# Tuning a minibinder against ribosomal protein uL22

The starting design is a 63-residue, three-helix minibinder that rests mainly its second helix against large ribosomal subunit protein uL22 from Mycoplasma genitalium. All structures and binding outcomes here are computed, not measured.

Target sequence: MIAFAKQYRVHISPQKARLVCQLIVGKKINDAQNILLNTPKKAAYFLTKLLNSAISNATNNHGMSGDLLYVFECVANQGPSMKRTIARAKGSGSVLTKRSSNLVIKLSDNPNERKLLLTQQKELVKKRTMGHKKEKAKQKQKQQ

Starting binder: DEDAYFDIFYKYLPKIEEYGDEEAVEEAIIKFLSFLDKVEDGEEEDPEELEEIFEEIMDKVNN

A model of the two together, with the target as the first chain:
């Protein structure tokens, strides 16, 4: 089941918003909230509000369990841009482009889809780390 | 120029993804966003400072 929230004309550039989206896609909602707390306030503020709206929609309107919720999709599309001419202290006037984004967060409670995504991600990490993790053999320390 | 900063980020991101874990990628993105906020505020401009940030992350990954 999918629950979502959208917000249009948000005052963050799409490029910055997409990086924040990359941080939280695939994460359980608690982990996503923690990541956003460590993210610079401007990007984190808007996406935190949107994430919380999606969570409330999932739990209140769809009856989804918060324990199963993860970020299925986070998208930032380009919204309208506004150009402003400003006087700079050191120079001639310049044009400042104020970018905006149309943001969407979708949450899912389907553990099979999440498990598949995590399995694919785990296999990639396992391949990369097998050469470096030989020394981190666990459980050998308990022998003596 | 913002394009130069994104060029540096995307130079390092594949290396961090290949040799690091999710936490290393997360740290790289968060620190890059923080650097960009400083650039926007006029507090930072030097692309070498950004490269040092990512090199420090790579040092942790290669530890």
């Amino acid at each position: 089941m999918i629950a979502f929230a959208k917000q249009y004309r948000v005052h963050i550039s799409p490029q910055k918003a997409r990086l924040v989206c990359q941080l939280i896609v695939g994460k359980k909602i608690n982990d996503a909230q923690n990541i956003l707390l460590n993210t610079p306030k401007k990007a984190a503020y808007f996406l935190t509000k949107l994430l919380n709206s999606a969570i409330s929609n999932a739990t209140n309107n769809h009856g989804m369990s918060g324990d199963l919720l993860y970020v299925f999709e986070c998208v930032a599309n380009q919204g309208p841009s506004m150009k402003r001419t400003i006087a700079r202290a050191k120079g001639s006037g310049s044009v400042l482009t104020k970018r905006s984004s149309n943001l969407v967060i979708k949450l899912s409670d389907n553990p099979n889809e999440r498990k598949l995504l995590l399995t694919q991600q785990k296999e990639l990490v396992k391949k990369r780390t097998m050469g470096h993790k030989k020394e981190k053999a666990k459980q050998k320390q308990k022998q003596q | 120029d913002e394009d130069a900063y994104f060029d540096i980020f995307y130079k390092y991101l594949p290396k961090i993804e290949e040799y690091g874990d999710e936490e290393a990628v997360e740290e790289a993105i968060i620190k890059f966003l923080s650097f960009l906020d400083k650039v926007e505020d006029g507090e930072e401009e030097d692309p070498e400072e950004l490269e040092e940030i990512f090199e420090e992350i790579m040092d942790k990954v290669n530890n």

The binder's Phe9, Glu26, Ile29, Ile30, Phe32 and Leu33 cover a hydrophobic patch around target Leu19 and Leu23. Binder Phe6 leans on target Gln15, while binder Leu36, Asp37 and Glu40 meet target Lys16, the two acids forming salt bridges. Each variant is built from, and compared with, the best design so far, called the incumbent. Residues belong to the binder unless marked as the target's.

1. Does mutating glutamate 17 to aspartate and isoleucine 29 to proline gain affinity? No, predicted affinity falls. Asp17 loses faint contacts with target Gln22 and Arg128, and Pro29 keeps target Leu19 and Leu23 but gives up target Gln22. Proline lacks a backbone hydrogen-bond donor and may unsettle helix 2.

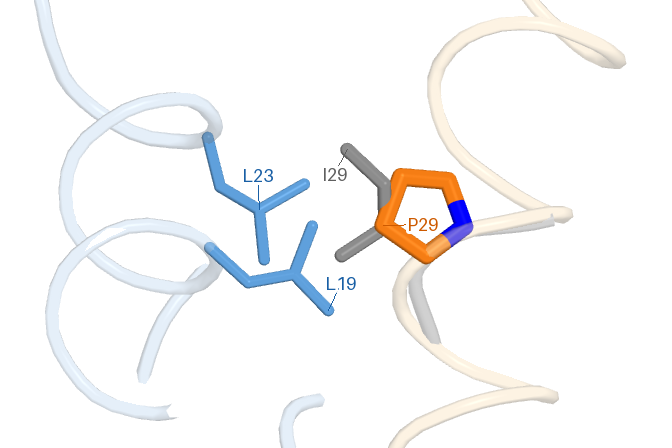
Isoleucine 29 to proline near target Leu19 and Leu23, with the old side chain gray, the new orange and target residues blue. Throughout, dashed lines are the polar contacts of just the one model drawn; the description keeps to bonds found in a majority of the models.

2. True or false: mutating glutamate 17 to aspartate and glutamate 26 to isoleucine would beat the incumbent. False, the variant is predicted to underperform. Ile26 packs against target Leu23 and Ile35 as glutamate does, while Asp17 only grazes target Lys122. The binder shifts, gaining contacts with target Thr39 and Lys41, but Leu33 leaves target Pro40 and Leu36 leaves target Lys16, possibly a poor trade.

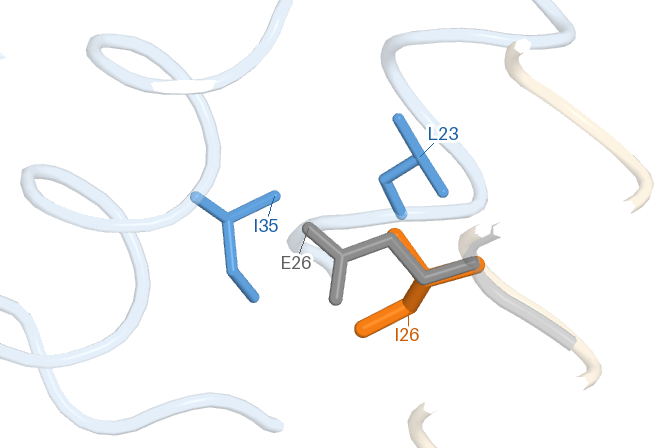
Glutamate 26 to isoleucine beside target Leu23 and Ile35.

3. After mutating phenylalanine 6 to tryptophan and serine 34 to alanine, how well does this binder bind? Better, by prediction, so it becomes the incumbent. The larger ring retains target Gln15 and also reaches target Leu19, plausibly burying more of the hydrophobic patch. Position 34 merely brushes target Pro40 either way, though alanine may steady the helix.

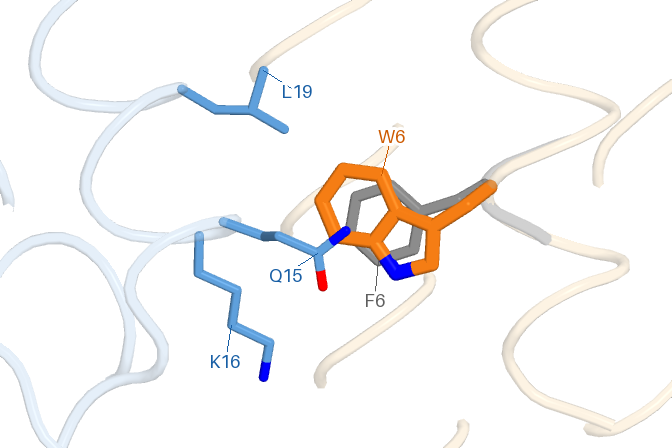
Phenylalanine 6 to tryptophan with target Gln15, Lys16 and Leu19.

4. What does mutating glutamate 17 to glutamine and glutamate 22 to tyrosine do to binding? It leaves modelled binding about the same, and the incumbent stays. Salt bridges to target Arg128 and Lys27 disappear. Perhaps compensating, Gln17 packs against target Lys122 and Val125, Tyr22 hydrogen-bonds to target Gln22, and Asp7 pairs with target Lys136.

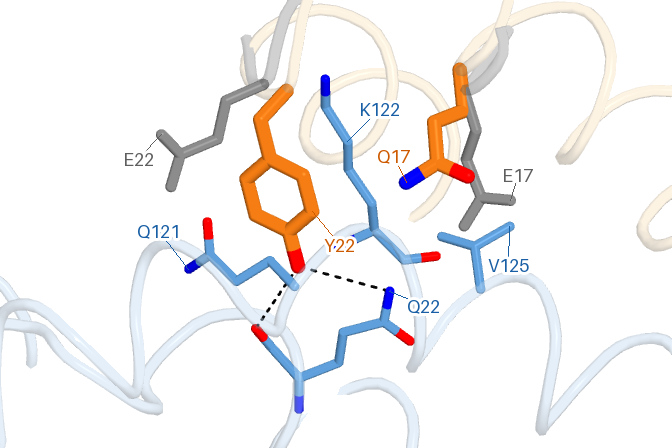
Glutamate 17 to glutamine and glutamate 22 to tyrosine among target Gln22, Gln121, Lys122 and Val125.

5. Would you expect mutating leucines 13 and 33 to histidine to help engage the target? No, it is expected to hinder engagement severely. Leu13 has no stable target contact, but Leu33 nestles among target Lys16, Leu19, Pro40 and Ala43. Polar histidine probably suits this largely nonpolar pocket poorly, though the variant cannot be placed reliably.

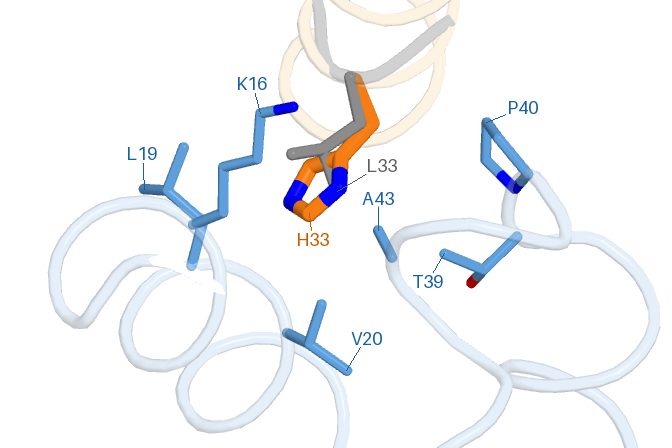
Leucine 33 to histidine, overlaid on the earlier pose, near target Lys16, Leu19, Pro40 and Ala43.

6. Does mutating leucine 33 to phenylalanine and aspartate 41 to tryptophan raise affinity? No, computed affinity drops sharply, and no dependable binding arrangement emerges. Phenylalanine may be too bulky for leucine's pocket, while tryptophan cannot replace Asp41's salt bridge to target Lys42.

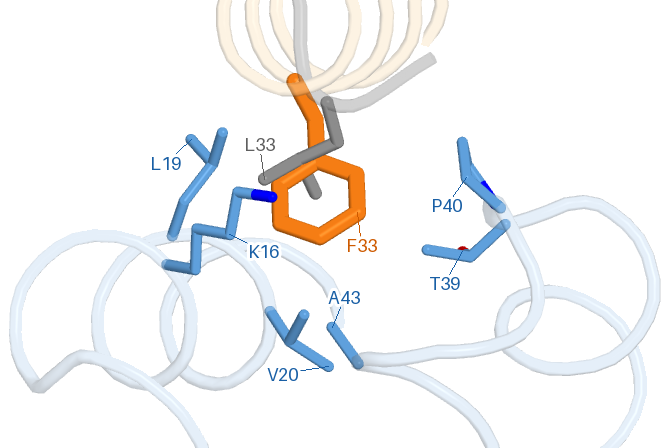
Leucine 33 to phenylalanine beside target Leu19, Val20, Pro40 and Ala43.

7. True or false: mutating isoleucine 29 to valine and leucine 33 to lysine would improve on the incumbent. False, predicted binding is far weaker, with the binder's placement uncertain. Valine offers less surface where Ile29 meets target Leu19, Gln22 and Leu23. Lysine would probably bury a positive charge beside target Lys16.

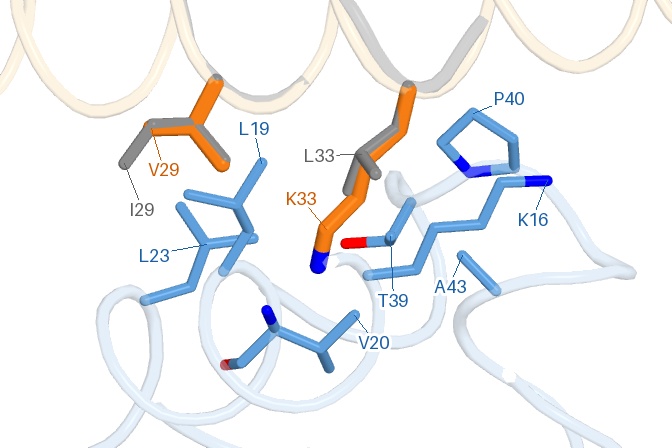
Isoleucine 29 to valine and leucine 33 to lysine, overlaid on the earlier pose, near target Lys16, Leu19 and Leu23.

8. After mutating tyrosine 10 to glutamate and glutamate 17 to aspartate, how well does this binder bind? Less well, the prediction suggests. Position 10 loses its backbone hydrogen bond to target His132. Asp17 scarcely reaches target Val125 and loses the salt bridge to target Arg128, plausibly because it is one carbon shorter.

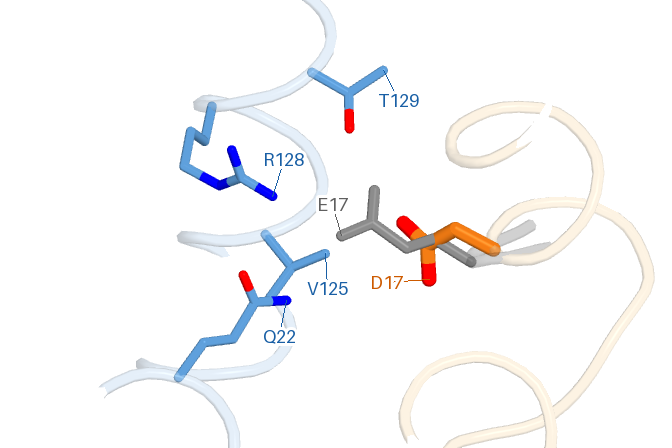
Glutamate 17 to aspartate with target Gln22, Val125, Arg128 and Thr129.

9. What does mutating tryptophan 6 to glutamine and isoleucine 29 to methionine do to binding? It impairs predicted binding. Gln6 only skims target Gln15, and Met29 retains target Gln22 and Leu23. Both positions let go of target Leu19, suggesting that covering this leucine matters.

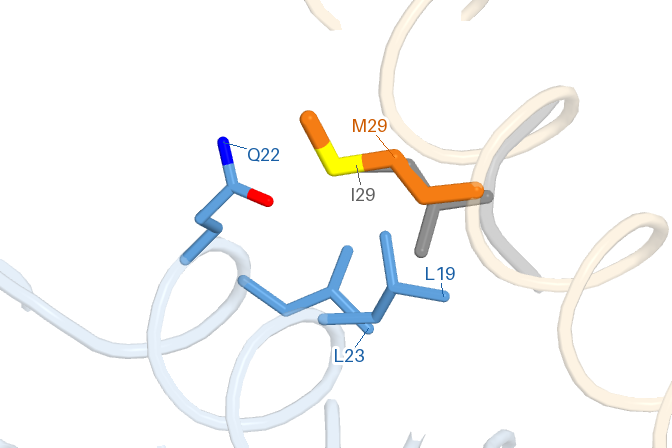
Isoleucine 29 to methionine beside target Leu19, Gln22 and Leu23.

10. Would you expect mutating aspartate 7 and glutamate 51 to arginine to help engagement? Yes, it is predicted to help, and both mutations are kept. Neither position holds a target contact before or after. Elsewhere, Glu18 gains packing against target Lys133 and Pro14 loses target Thr129, but the contacts do not clearly explain the improvement.

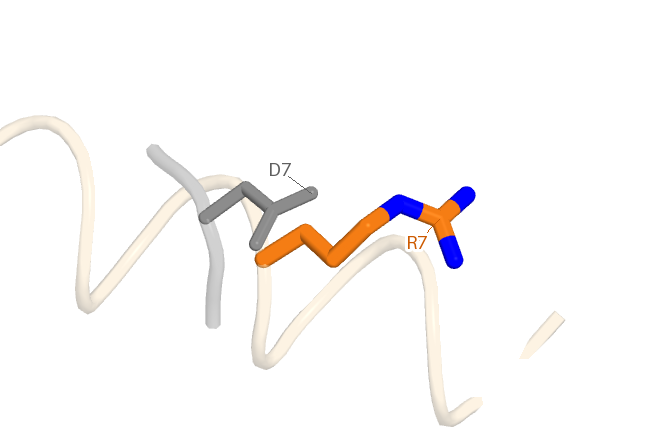
Aspartate 7 to arginine, with no target residue near enough to draw.

11. Does mutating leucine 33 to phenylalanine and glutamate 40 to arginine gain affinity? No, modelled affinity falls steeply, and the complex has no trustworthy geometry. The ring may again crowd the pocket, while arginine puts a like charge where Glu40 pairs with target Lys16. Neither effect is isolated.

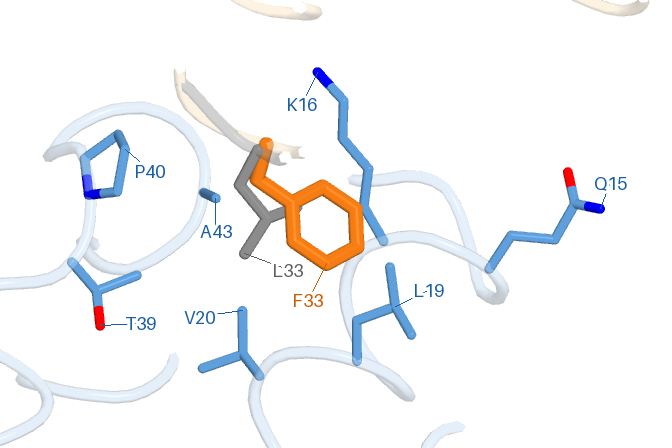
Leucine 33 to phenylalanine, overlaid on the earlier pose, near target Lys16, Leu19, Pro40 and Ala43.

12. True or false: mutating glutamate 26 to leucine and phenylalanine 32 to isoleucine would beat the incumbent. False, the variant is predicted to bind far worse. Leu26 keeps target Leu23 but forfeits the salt bridge to target Lys27. Ile32 hardly reaches target Leu19, so losing the ring's coverage may also cost, despite a new hydrogen bond from Trp6 to target Gln15.

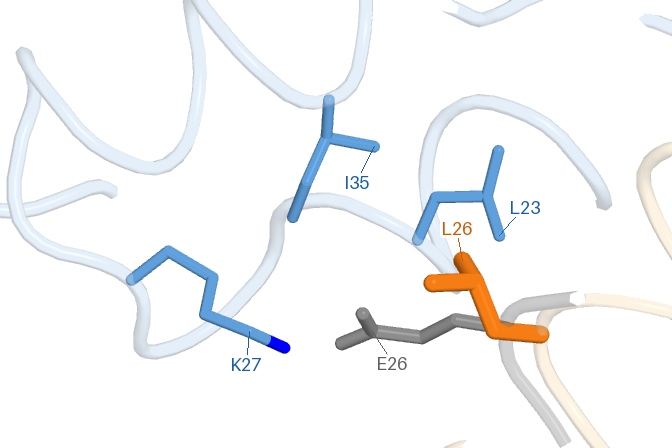
Glutamate 26 to leucine with target Leu23, Lys27 and Ile35.

13. After mutating tryptophan 6 to asparagine and isoleucine 30 to valine, how well does this binder bind? It is expected to bind less well. Asn6 trades packing against target Gln15 and Leu19 for a hydrogen bond to the former. Val30 still meets target Leu23, making the missing ring the likelier cause.

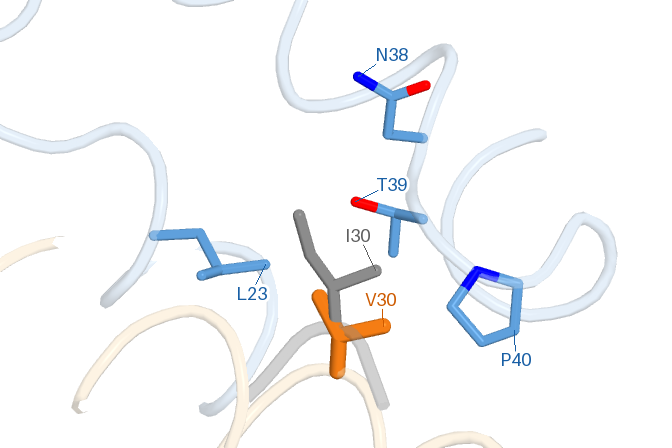
Isoleucine 30 to valine near target Leu23, Asn38, Thr39 and Pro40.

14. What does mutating isoleucine 29 to arginine and leucine 36 to tyrosine do to binding? It greatly impairs computed binding. Arg29 keeps isoleucine's partners and hydrogen-bonds to target Gln22, but nearby target Arg128 probably repels it. Tyr36 largely loses leucine's contact with target Lys16, and Glu26's bridge to target Lys27 breaks.

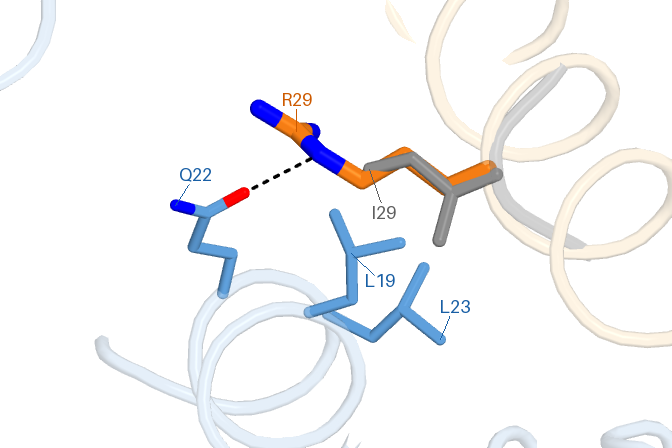
Isoleucine 29 to arginine beside target Leu19, Gln22 and Leu23.

15. Would you expect mutating glutamate 26 to proline and leucine 36 to glutamate to help engagement? No, predicted engagement is much poorer. Their respective contacts with target Leu23 and Lys16 fade, Ile30 leaves target Leu23, and positions 22 and 26 lose their bridges to target Lys27. Proline may distort this stretch of helix 2.

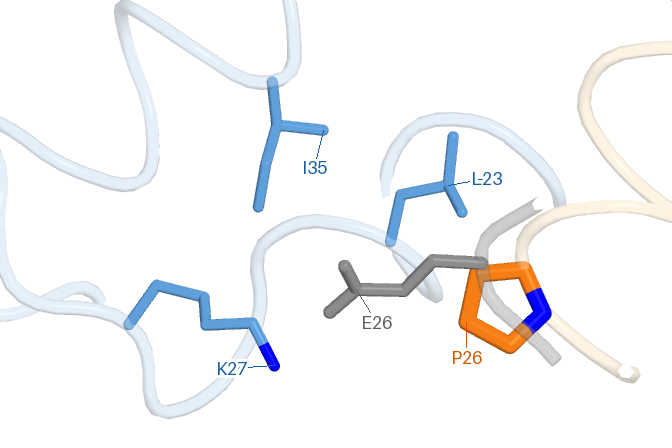
Glutamate 26 to proline with target Leu23, Lys27 and Ile35.

16. Does mutating glutamate 18 to alanine and aspartate 37 to glutamate raise affinity? Yes, predicted affinity improves, making this the incumbent. Ala18 keeps target Thr129 and exchanges target Lys133 for target His132, while Tyr19 gains target Lys136. Glu37 still rests on target Lys42. A closer fit along helix 1 may outweigh the lost salt bridges to target Lys133 and Lys16, and Leu33's lost contact with target Leu19.

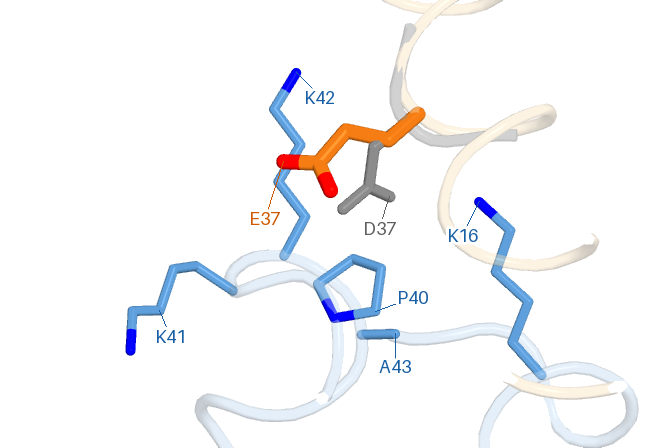
Aspartate 37 to glutamate near target Lys16, Pro40, Lys41, Lys42 and Ala43.

17. True or false: mutating glutamate 26 to isoleucine and alanine 28 to glycine would beat the incumbent. False, the two roughly tie in predicted binding, and the incumbent stays. Ile26 keeps target Leu23 without bridging to target Lys27, and position 28 remains off the interface. New contacts from Ile30 to target Asn38 and Leu33 to target Leu19 may compensate.

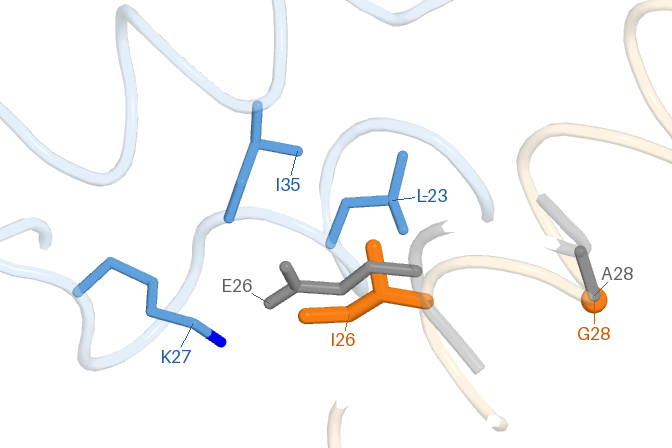
Glutamate 26 to isoleucine and alanine 28 to glycine, with target Leu23, Lys27 and Ile35.

The best design overall is variant 16, predicted to bind far better than the start. It carries forward Trp6, Arg7, Ala18, Ala34, Glu37 and Arg51.

Final binder: DEDAYWRIFYKYLPKIEAYGDEEAVEEAIIKFLAFLEKVEDGEEEDPEELREIFEEIMDKVNN

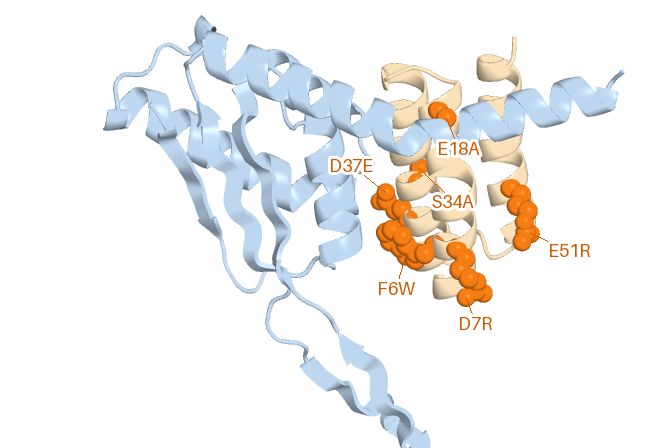
The final complex, with the target pale blue, the binder pale orange and mutated side chains as orange spheres.

The predictions favor hydrophobic cover over target Leu19 and Leu23, from aromatic Trp6, Phe9 and Phe32 and branched Ile29 and Ile30, with Leu33 and Leu36 against target Lys16. Around this core, acids at 17, 22, 26, 40 and 41 pair with target Arg128, Lys27, Lys16 and Lys42, although some bridges appear replaceable. Small Ala18 and aromatic Tyr19 sit against target His132.

Because mutations come in pairs, individual effects remain inferences. Still, the predictions argue against replacing Leu33, shortening Glu17 to aspartate, removing the rings at 6 or 32, placing positive charge at 29 or 40, or putting proline in helix 2.